Side chains at the interface of a minibinder and a DUF2528 protein

A phenylalanine on one helix of the target, a DUF2528 family protein from Gammaproteobacteria, sits among tryptophan-bearing loops and a scatter of acidic side chains. A 79-residue helical minibinder is modelled against this site. Nothing here has been assayed, so every structure and every change in binding is a computed prediction.

Target sequence: MVIKMAKNKFELKIDQDDIYLDLVFEVDDEKFTEEVATEINSFWSNEKRRVAECGGSVVKAALKLYAAECFSLAAFNNFKNEQWVMDQFDWSKDKGVEGFPSFQEAGIVLKKNRQLADRFRHHRVRIGCQ

Starting binder: NELEEHAERFLAVARKRIREKRPTTAEEWKRTLRYYGGHFEELLGKLDKSSEVYRELAALYGAIIEAYDRKLAEEAAAQ

Predicted starting complex, target first:
């Protein structure tokens, strides 16, 4: 698994055995601040380990959490596109993902979520920072 | 204990974010309940009921539910 983070871009690639993921976020660092990222990480347990796995970066750790949810949503719902995935985080009209601000509020855009998940393994994928 | 330490951080974040968001309508309180409620219930199910953090979590969760119910009733009465 390879994670790359530039000024306004987060890239995550997994190419193992029966799992392929190539994910890209575009990130507005004026909205997706370290404070916002810390709050998202603190919502879920194991935040210290998750941040440590990302080299101490709360921003990478929070984006990894979004990436895992995006992967699960697309894998579970076959034939979905990036806009549909982002829409699932929209808190209006009975949508929203617990513990995650909307993409618009967070200042992130899902640019790419290409995946080949084994159809016999419909479950969440753990994504590490290495 | 790691569970209690996490629960304390979660509680601190929840208090801060609710204070900053200042929900005022039933819909806003419903979103607040949906944002946090599953994790409140998970932590309250796992924590020692005699712990201070359990009491504080239960109190905040109860306050969120009461705020939602009150606003829902107020808005229904205003129609």
């Amino acid at each position: 698994m390879v994670i790359k983070m530039a000024k306004n871009k987060f890239e995550l690639k997994i190419d193992q055995d029966d799992i392929y993921l190539d994910l890209v976020f575009e990130v507005d660092d004026e909205k997706f601040t370290e404070e916002v990222a810390t709050e998202i990480n603190s919502f879920w347990s194991n935040e210290k380990r998750r941040v440590a796995e990302c080299g101490g970066s709360v921003v990478k750790a929070a984006l990894k959490l979004y990436a895992a949810e995006c992967f699960s949503l697309a894998a579970f719902n076959n034939f979905k596109n990036e806009q549909w995935v982002m829409d699932q985080f929209d808190w209006s009209k009975d949508k929203g993902v617990e513990g995650f601000p909307s993409f618009q509020e967070a200042g992130i855009v899902l640019k790419k979520n290409r995946q080949l998940a084994d159809r016999f393994r419909h479950h969440r994928v753990r994504i590490g920072c290495q | 204990n790691e569970l209690e330490e996490h629960a304390e951080r979660f509680l601190a974040v929840a208090r801060k974010r609710i204070r900053e968001k200042r929900p005022t309508t039933a819909e806003e309180w419903k979103r607040t309940l949906r944002y946090y409620g599953g994790h409140f219930e998970e932590l309250l199910g796992k924590l020692d009921k005699s712990s201070e953090v359990y009491r504080e979590l239960a109190a905040l969760y109860g306050a969120i539910i009461e705020a939602y119910d009150r606003k829902l009733a107020e808005e229904a009465a205003a129609q």

That phenylalanine is target F43, and binder F10, Y35, Y36 and H39 gather around it. Binder Y35 also lies against target W91, G99, F100 and P101 and hydrogen bonds to the G99 backbone. Along the binder's first helix, K16 forms salt bridges with target E35 and E39, while R17 and K21 pair with target E105. Each trial makes several substitutions in the parent, the best binder so far.

In trial 1, F to L at position 10, K to I at position 16 and Y to E at position 35 make the predicted interaction neither stronger nor weaker. The binder sits differently, with L10 on target F76, I16 on target I14 and E35 near the like charge of target E69. The tie therefore says little about the original contacts, and the parent stays.

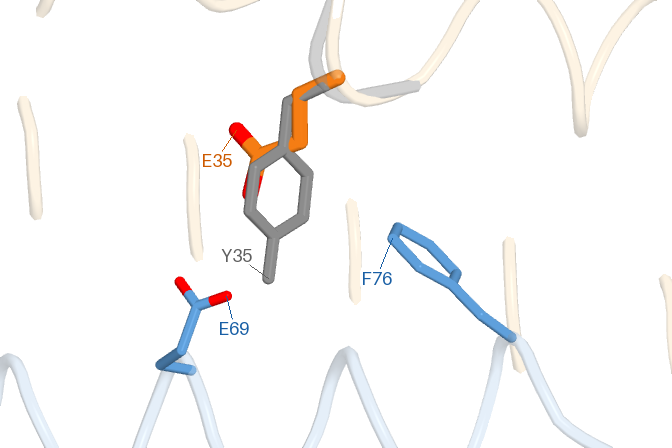
Y to E at position 35 near target E69 and F76, with the old binder laid onto the new pose (old side chain gray, new orange, target blue). The close-ups each come from a single predicted structure, whose polar contacts are dashed; the description keeps to bonds found in a majority of the models.

In trial 2, V to S at position 13, K to R at position 30 and R to Q at position 31 leave a far stronger predicted binder. Where valine rested on target E39, S13 hydrogen bonds to its backbone. On the second helix, R30 keeps the salt bridge to target D94, and Q31 lies against target W91 and bonds to its backbone, where arginine only grazed it. The two new hydrogen bonds plausibly help, though neither is tested alone. This variant becomes the parent.

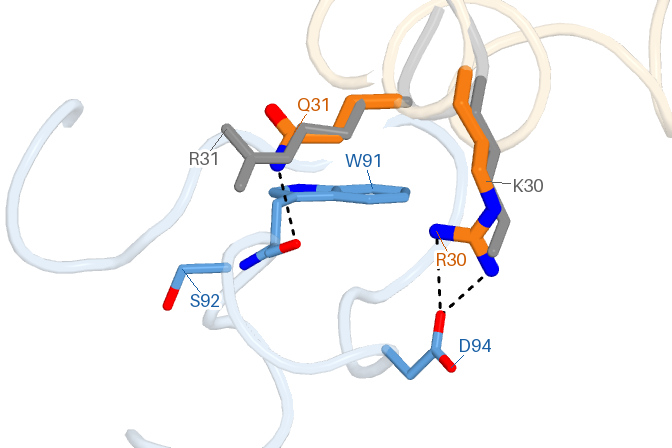
R to Q at position 31 and K to R at position 30, with target W91, S92 and D94.

For trial 3, the model estimates that H to F at position 6, R to K at position 17, Y to R at position 35 and Y to F at position 36 greatly diminish binding. No reliable placement emerges. In the parent, H6 rests on target W44 and S45, and both tyrosines touch target F43. Losing the broadly packed ring at position 35 is one likely cost.

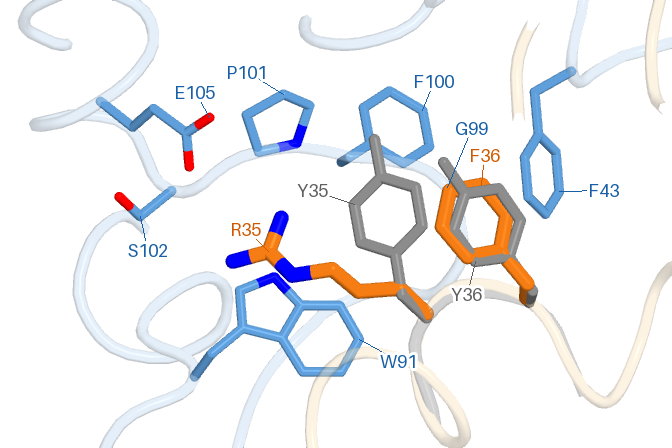
Y to R at position 35 and Y to F at position 36, overlaid on the parent's pose near target F43 and W91.

Trial 4 brings K to M at position 16, R to E at position 34, Y to Q at position 35 and H to R at position 39, which greatly weaken predicted binding. The docking is uncertain, but methionine cannot keep the salt bridges of binder K16. Binder E34 would also put an acid where arginine lay against target W91 and D94.

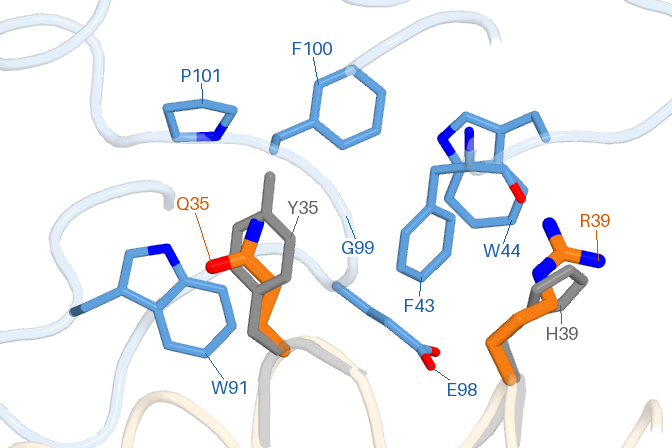
Y to Q at position 35 and H to R at position 39, overlaid on the parent's pose near target F43 and E98.

Checked in silico, trial 5, with R to Y at position 9, R to N at position 30, Y to L at position 35 and G to H at position 38, looks like a large downgrade. The model cannot place it confidently. The arginines that paired with target E47 and D94 are gone, and histidine may crowd the spot where the binder's backbone bonds to target E98.

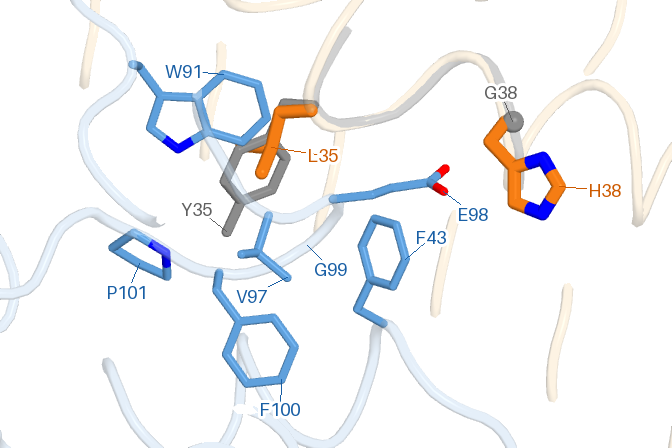
Y to L at position 35 and G to H at position 38, overlaid on the parent's pose near target E98 and G99.

After Y to R at position 35, H to K at position 39, E to V at position 41 and G to A at position 62 in trial 6, the binder is expected to hold on far more loosely. Binder R35 still touches target W91 but gives up F43 and the G99 to P101 stretch. It pairs with target E105, which binder R17 and K21 release, suggesting competition for one acid. Binder K39 stays on target F43 without the bond to E98, while positions 41 and 62 make no lasting contact.

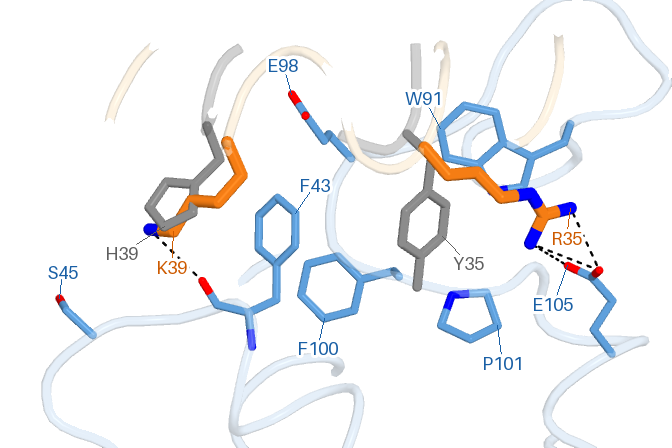
Y to R at position 35 and H to K at position 39, with target F43, W91 and E105.

In trial 7, K to D at position 16, R to A at position 17 and Y to F at position 36 make the predicted interaction far weaker than the parent's. Although binder Y35 remains, no dependable complex forms. Charge is a likely cause, since aspartate would face target E35 and E39, and alanine cannot pair with target E105.

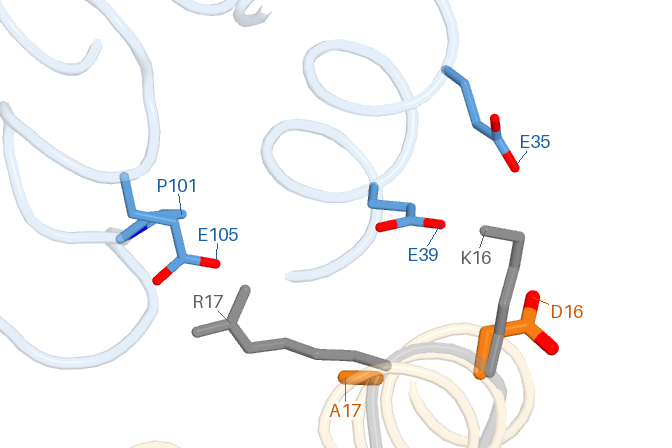
K to D at position 16 and R to A at position 17, overlaid on the parent's pose near target E35, E39 and E105.

In trial 8, F to V at position 10, K to R at position 21 and Y to R at position 35 leave a much weaker predicted binder. Its position on the target is unresolved. Binder R21 preserves the charge, so suspicion falls on the removal of two rings that enclosed target F43.

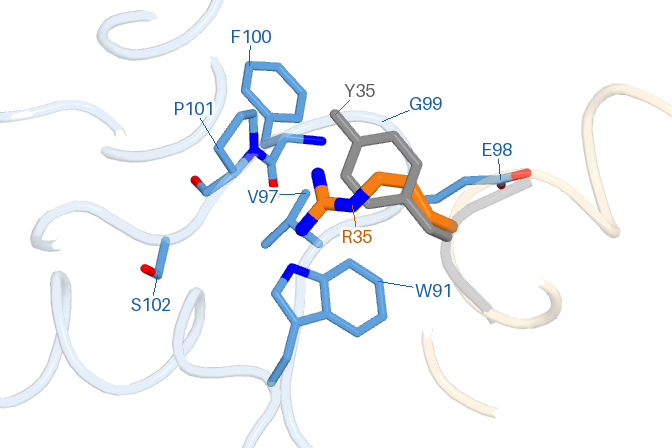
Y to R at position 35, overlaid on the parent's pose near target W91, G99 and P101.

For trial 9, the model estimates that S to Y at position 13, G to Y at position 37 and G to N at position 38 boost binding. Binder Y13 trades serine's hydrogen bond for packing across target T38, E39 and S42. Binder N38 keeps the backbone bond to target E98 and adds packing and another hydrogen bond, while Y37 only brushes that residue. Binder E20 also no longer sits near target E35 and E39. Broader contact or eased repulsion could explain the gain, and all three substitutions carry forward.

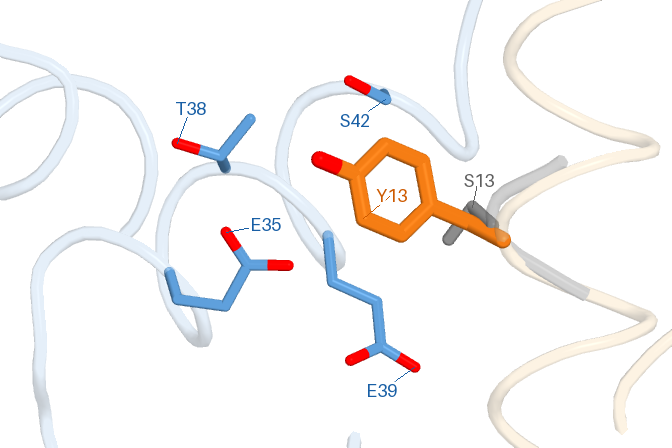
S to Y at position 13, with target T38, E39 and S42.

Trial 10 brings Y to K at position 35, N to G at position 38 and H to P at position 39, which sharply weaken predicted binding. No trustworthy arrangement is found. Besides the lost tyrosine, proline may matter: it tends to disrupt helices and lacks the amide hydrogen with which binder H39 probably bonds to target E98.

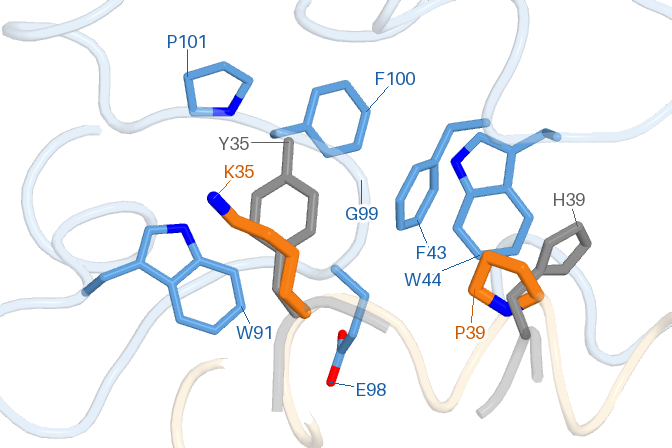
Y to K at position 35 and H to P at position 39, with target F43, W44 and E98.

Checked in silico, trial 11, with Y to L at position 13, R to D at position 17 and R to K at position 34, looks like a steep downgrade. The model settles on no clear pose. Binder D17 would probably repel target E105, leucine offers the target's helix less surface, and lysine may not reproduce arginine's contacts with target W91 and K95.

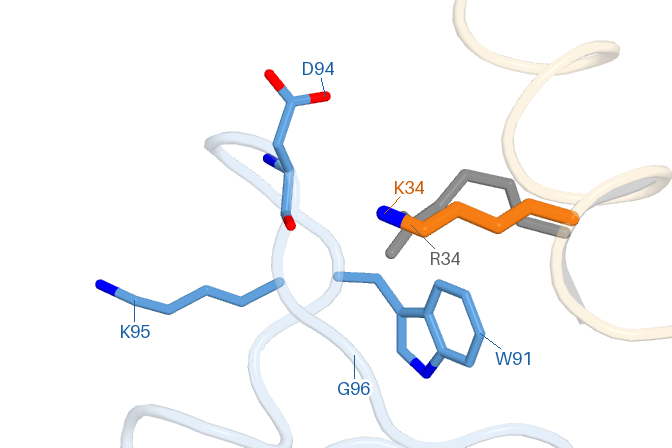
R to K at position 34, overlaid on the parent's pose near target W91, D94 and K95.

After H to W at position 6, K to H at position 21, Y to W at position 35 and Y to R at position 36 in trial 12, the modelled grip is far looser. The binder relocates, with W6 on target Y20, R114 and L116, and R36 on target A75. Binder H21 and W35 find no steady partner, so a ring at position 35 does not by itself preserve the site.

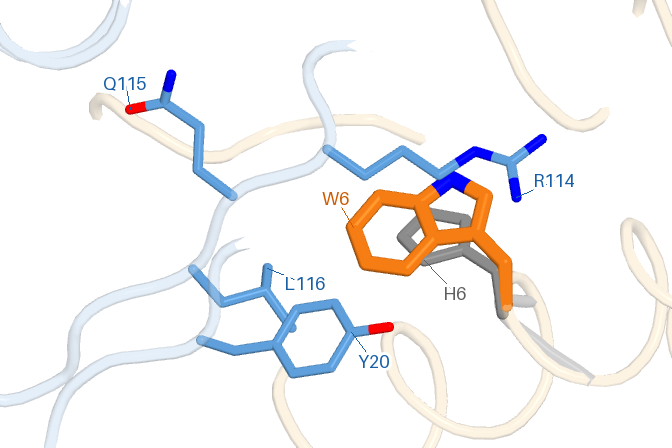
H to W at position 6 near target Y20, R114 and L116, with the old binder laid onto the new pose.

In trial 13, R to Q at position 34, Y to W at position 37 and N to D at position 38 make the computed interaction much weaker. The placement is uncertain. Aspartate has nearly the shape of asparagine but would press a negative charge against target E98. Glutamine also removes the positive group that reached target W91 and the K95 backbone.

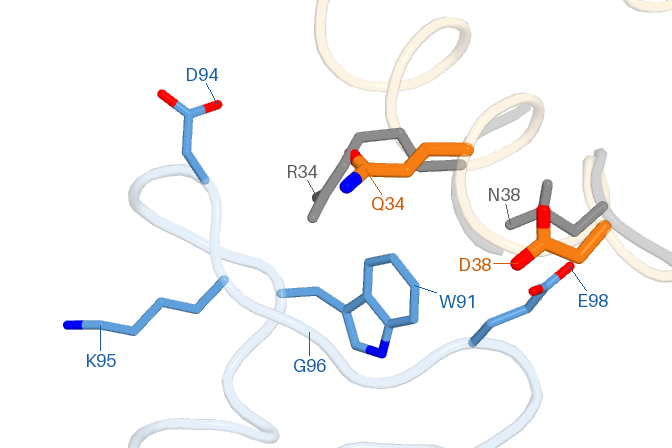
R to Q at position 34 and N to D at position 38, overlaid on the parent's pose near target W91, K95 and E98.

In trial 14, Y to S at position 13, Q to V at position 31, N to G at position 38 and H to K at position 39 leave a stronger predicted binder. Binder S13 regains its bond to the target E39 backbone, V31 touches target W91 without a hydrogen bond, and G38 keeps only the backbone bond to target E98. Binder K39 holds target F43 and E98 as histidine did, and its charge may suit this acidic surface. With several contacts lost, the gain has no clear structural explanation. This variant becomes the parent.

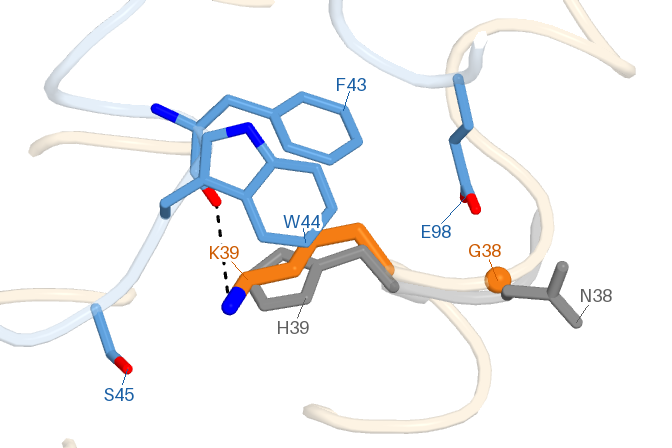
H to K at position 39 and N to G at position 38, with target F43, W44 and E98.

For trial 15, the model estimates that E to D at position 5, K to Y at position 16, R to K at position 17 and K to D at position 21 greatly reduce binding. The salt bridges to target E35, E39 and E105 vanish as the binder shifts, taking Y16 to target M1, I14, A68 and F71. The first helix probably needs its positive charge to hold the original pose.

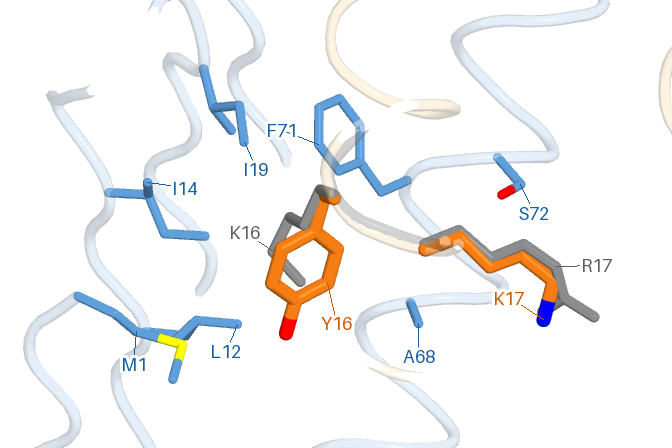
K to Y at position 16 and R to K at position 17 near target I14, F71 and S72, with the old binder laid onto the new pose.

Trial 16 brings K to R at position 16, Y to V at position 35 and G to A at position 38, which severely weaken predicted binding. No convincing pose results. Arginine retains the charge and position 38 has already accepted the larger asparagine, so the likeliest cause is that valine cannot span target F43, W91 and P101.

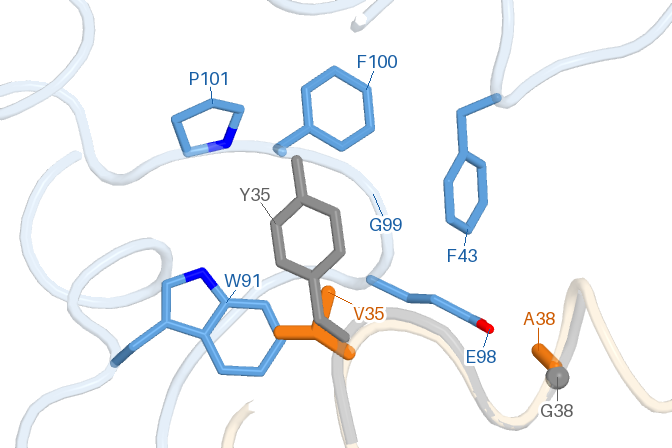
Y to V at position 35 and G to A at position 38, overlaid on the parent's pose near target F43, W91 and E98.

Checked in silico, trial 17, with K to A at position 21, V to Q at position 31, Y to R at position 35 and D to P at position 48, looks like a major downgrade. Binder R35 again reaches target W91 and E105, while A21 loses its salt bridge and Y36 leaves target F43. Binder Q31 scarcely meets target W91, and P48, in a loop, makes no steady contact. The new ion pair seems a poor exchange for the aromatic packing.

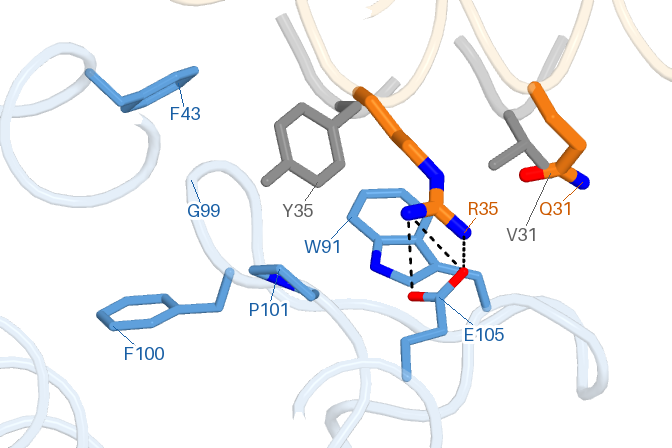
Y to R at position 35 and V to Q at position 31, with target F43, W91 and E105.

After E to R at position 27, Y to R at position 35 and Y to W at position 37 in trial 18, the binder is predicted to hold on far more loosely. It cannot be placed reliably. Positions 27 and 37 have little or no target contact in the parent, which points toward the loss of Y35.

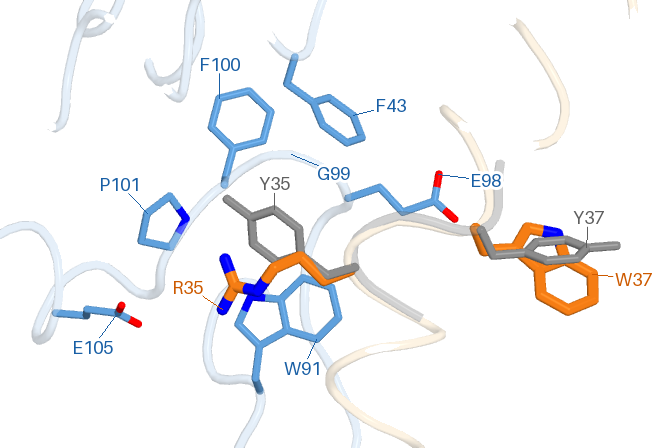
Y to R at position 35 and Y to W at position 37, with target F43, W91 and E98.

The best design overall comes from trial 14, with a confidently modelled interface and far stronger predicted binding than the start. It carries S13, R30, V31, Y37 and K39 in place of the starting residues.

Final binder: NELEEHAERFLASARKRIREKRPTTAEEWRVTLRYYYGKFEELLGKLDKSSEVYRELAALYGAIIEAYDRKLAEEAAAQ

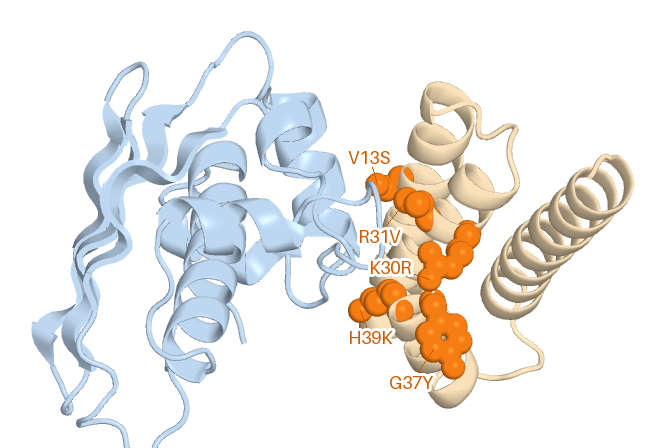
The final complex, with the target pale blue, the binder pale orange and side chains that differ from the start as orange spheres.

The predictions favor a binder with tyrosine at position 35, packed among target F43, W91, G99, F100 and P101 and bonded to the G99 backbone. Binder F10, Y36 and K39 complete the cover over target F43. They also favor positive side chains facing the target's acids: R9 for E47, K16 for E35 and E39, R17 and K21 for E105, and R30 for D94. Binder R34 suits the target's W91 to K95 loop. There is more latitude elsewhere, as improved designs carry serine or tyrosine at position 13, glutamine or valine at 31, and glycine or asparagine at 38.

The predictions argue against acids at binder positions 16, 17, 21, 34 and 38, and against proline at 39. They also discourage replacing Y35, since every variant without it fares far worse, apart from one that ties in a different pose. Because substitutions always come in groups here, each of these preferences is an inference from the pattern across trials.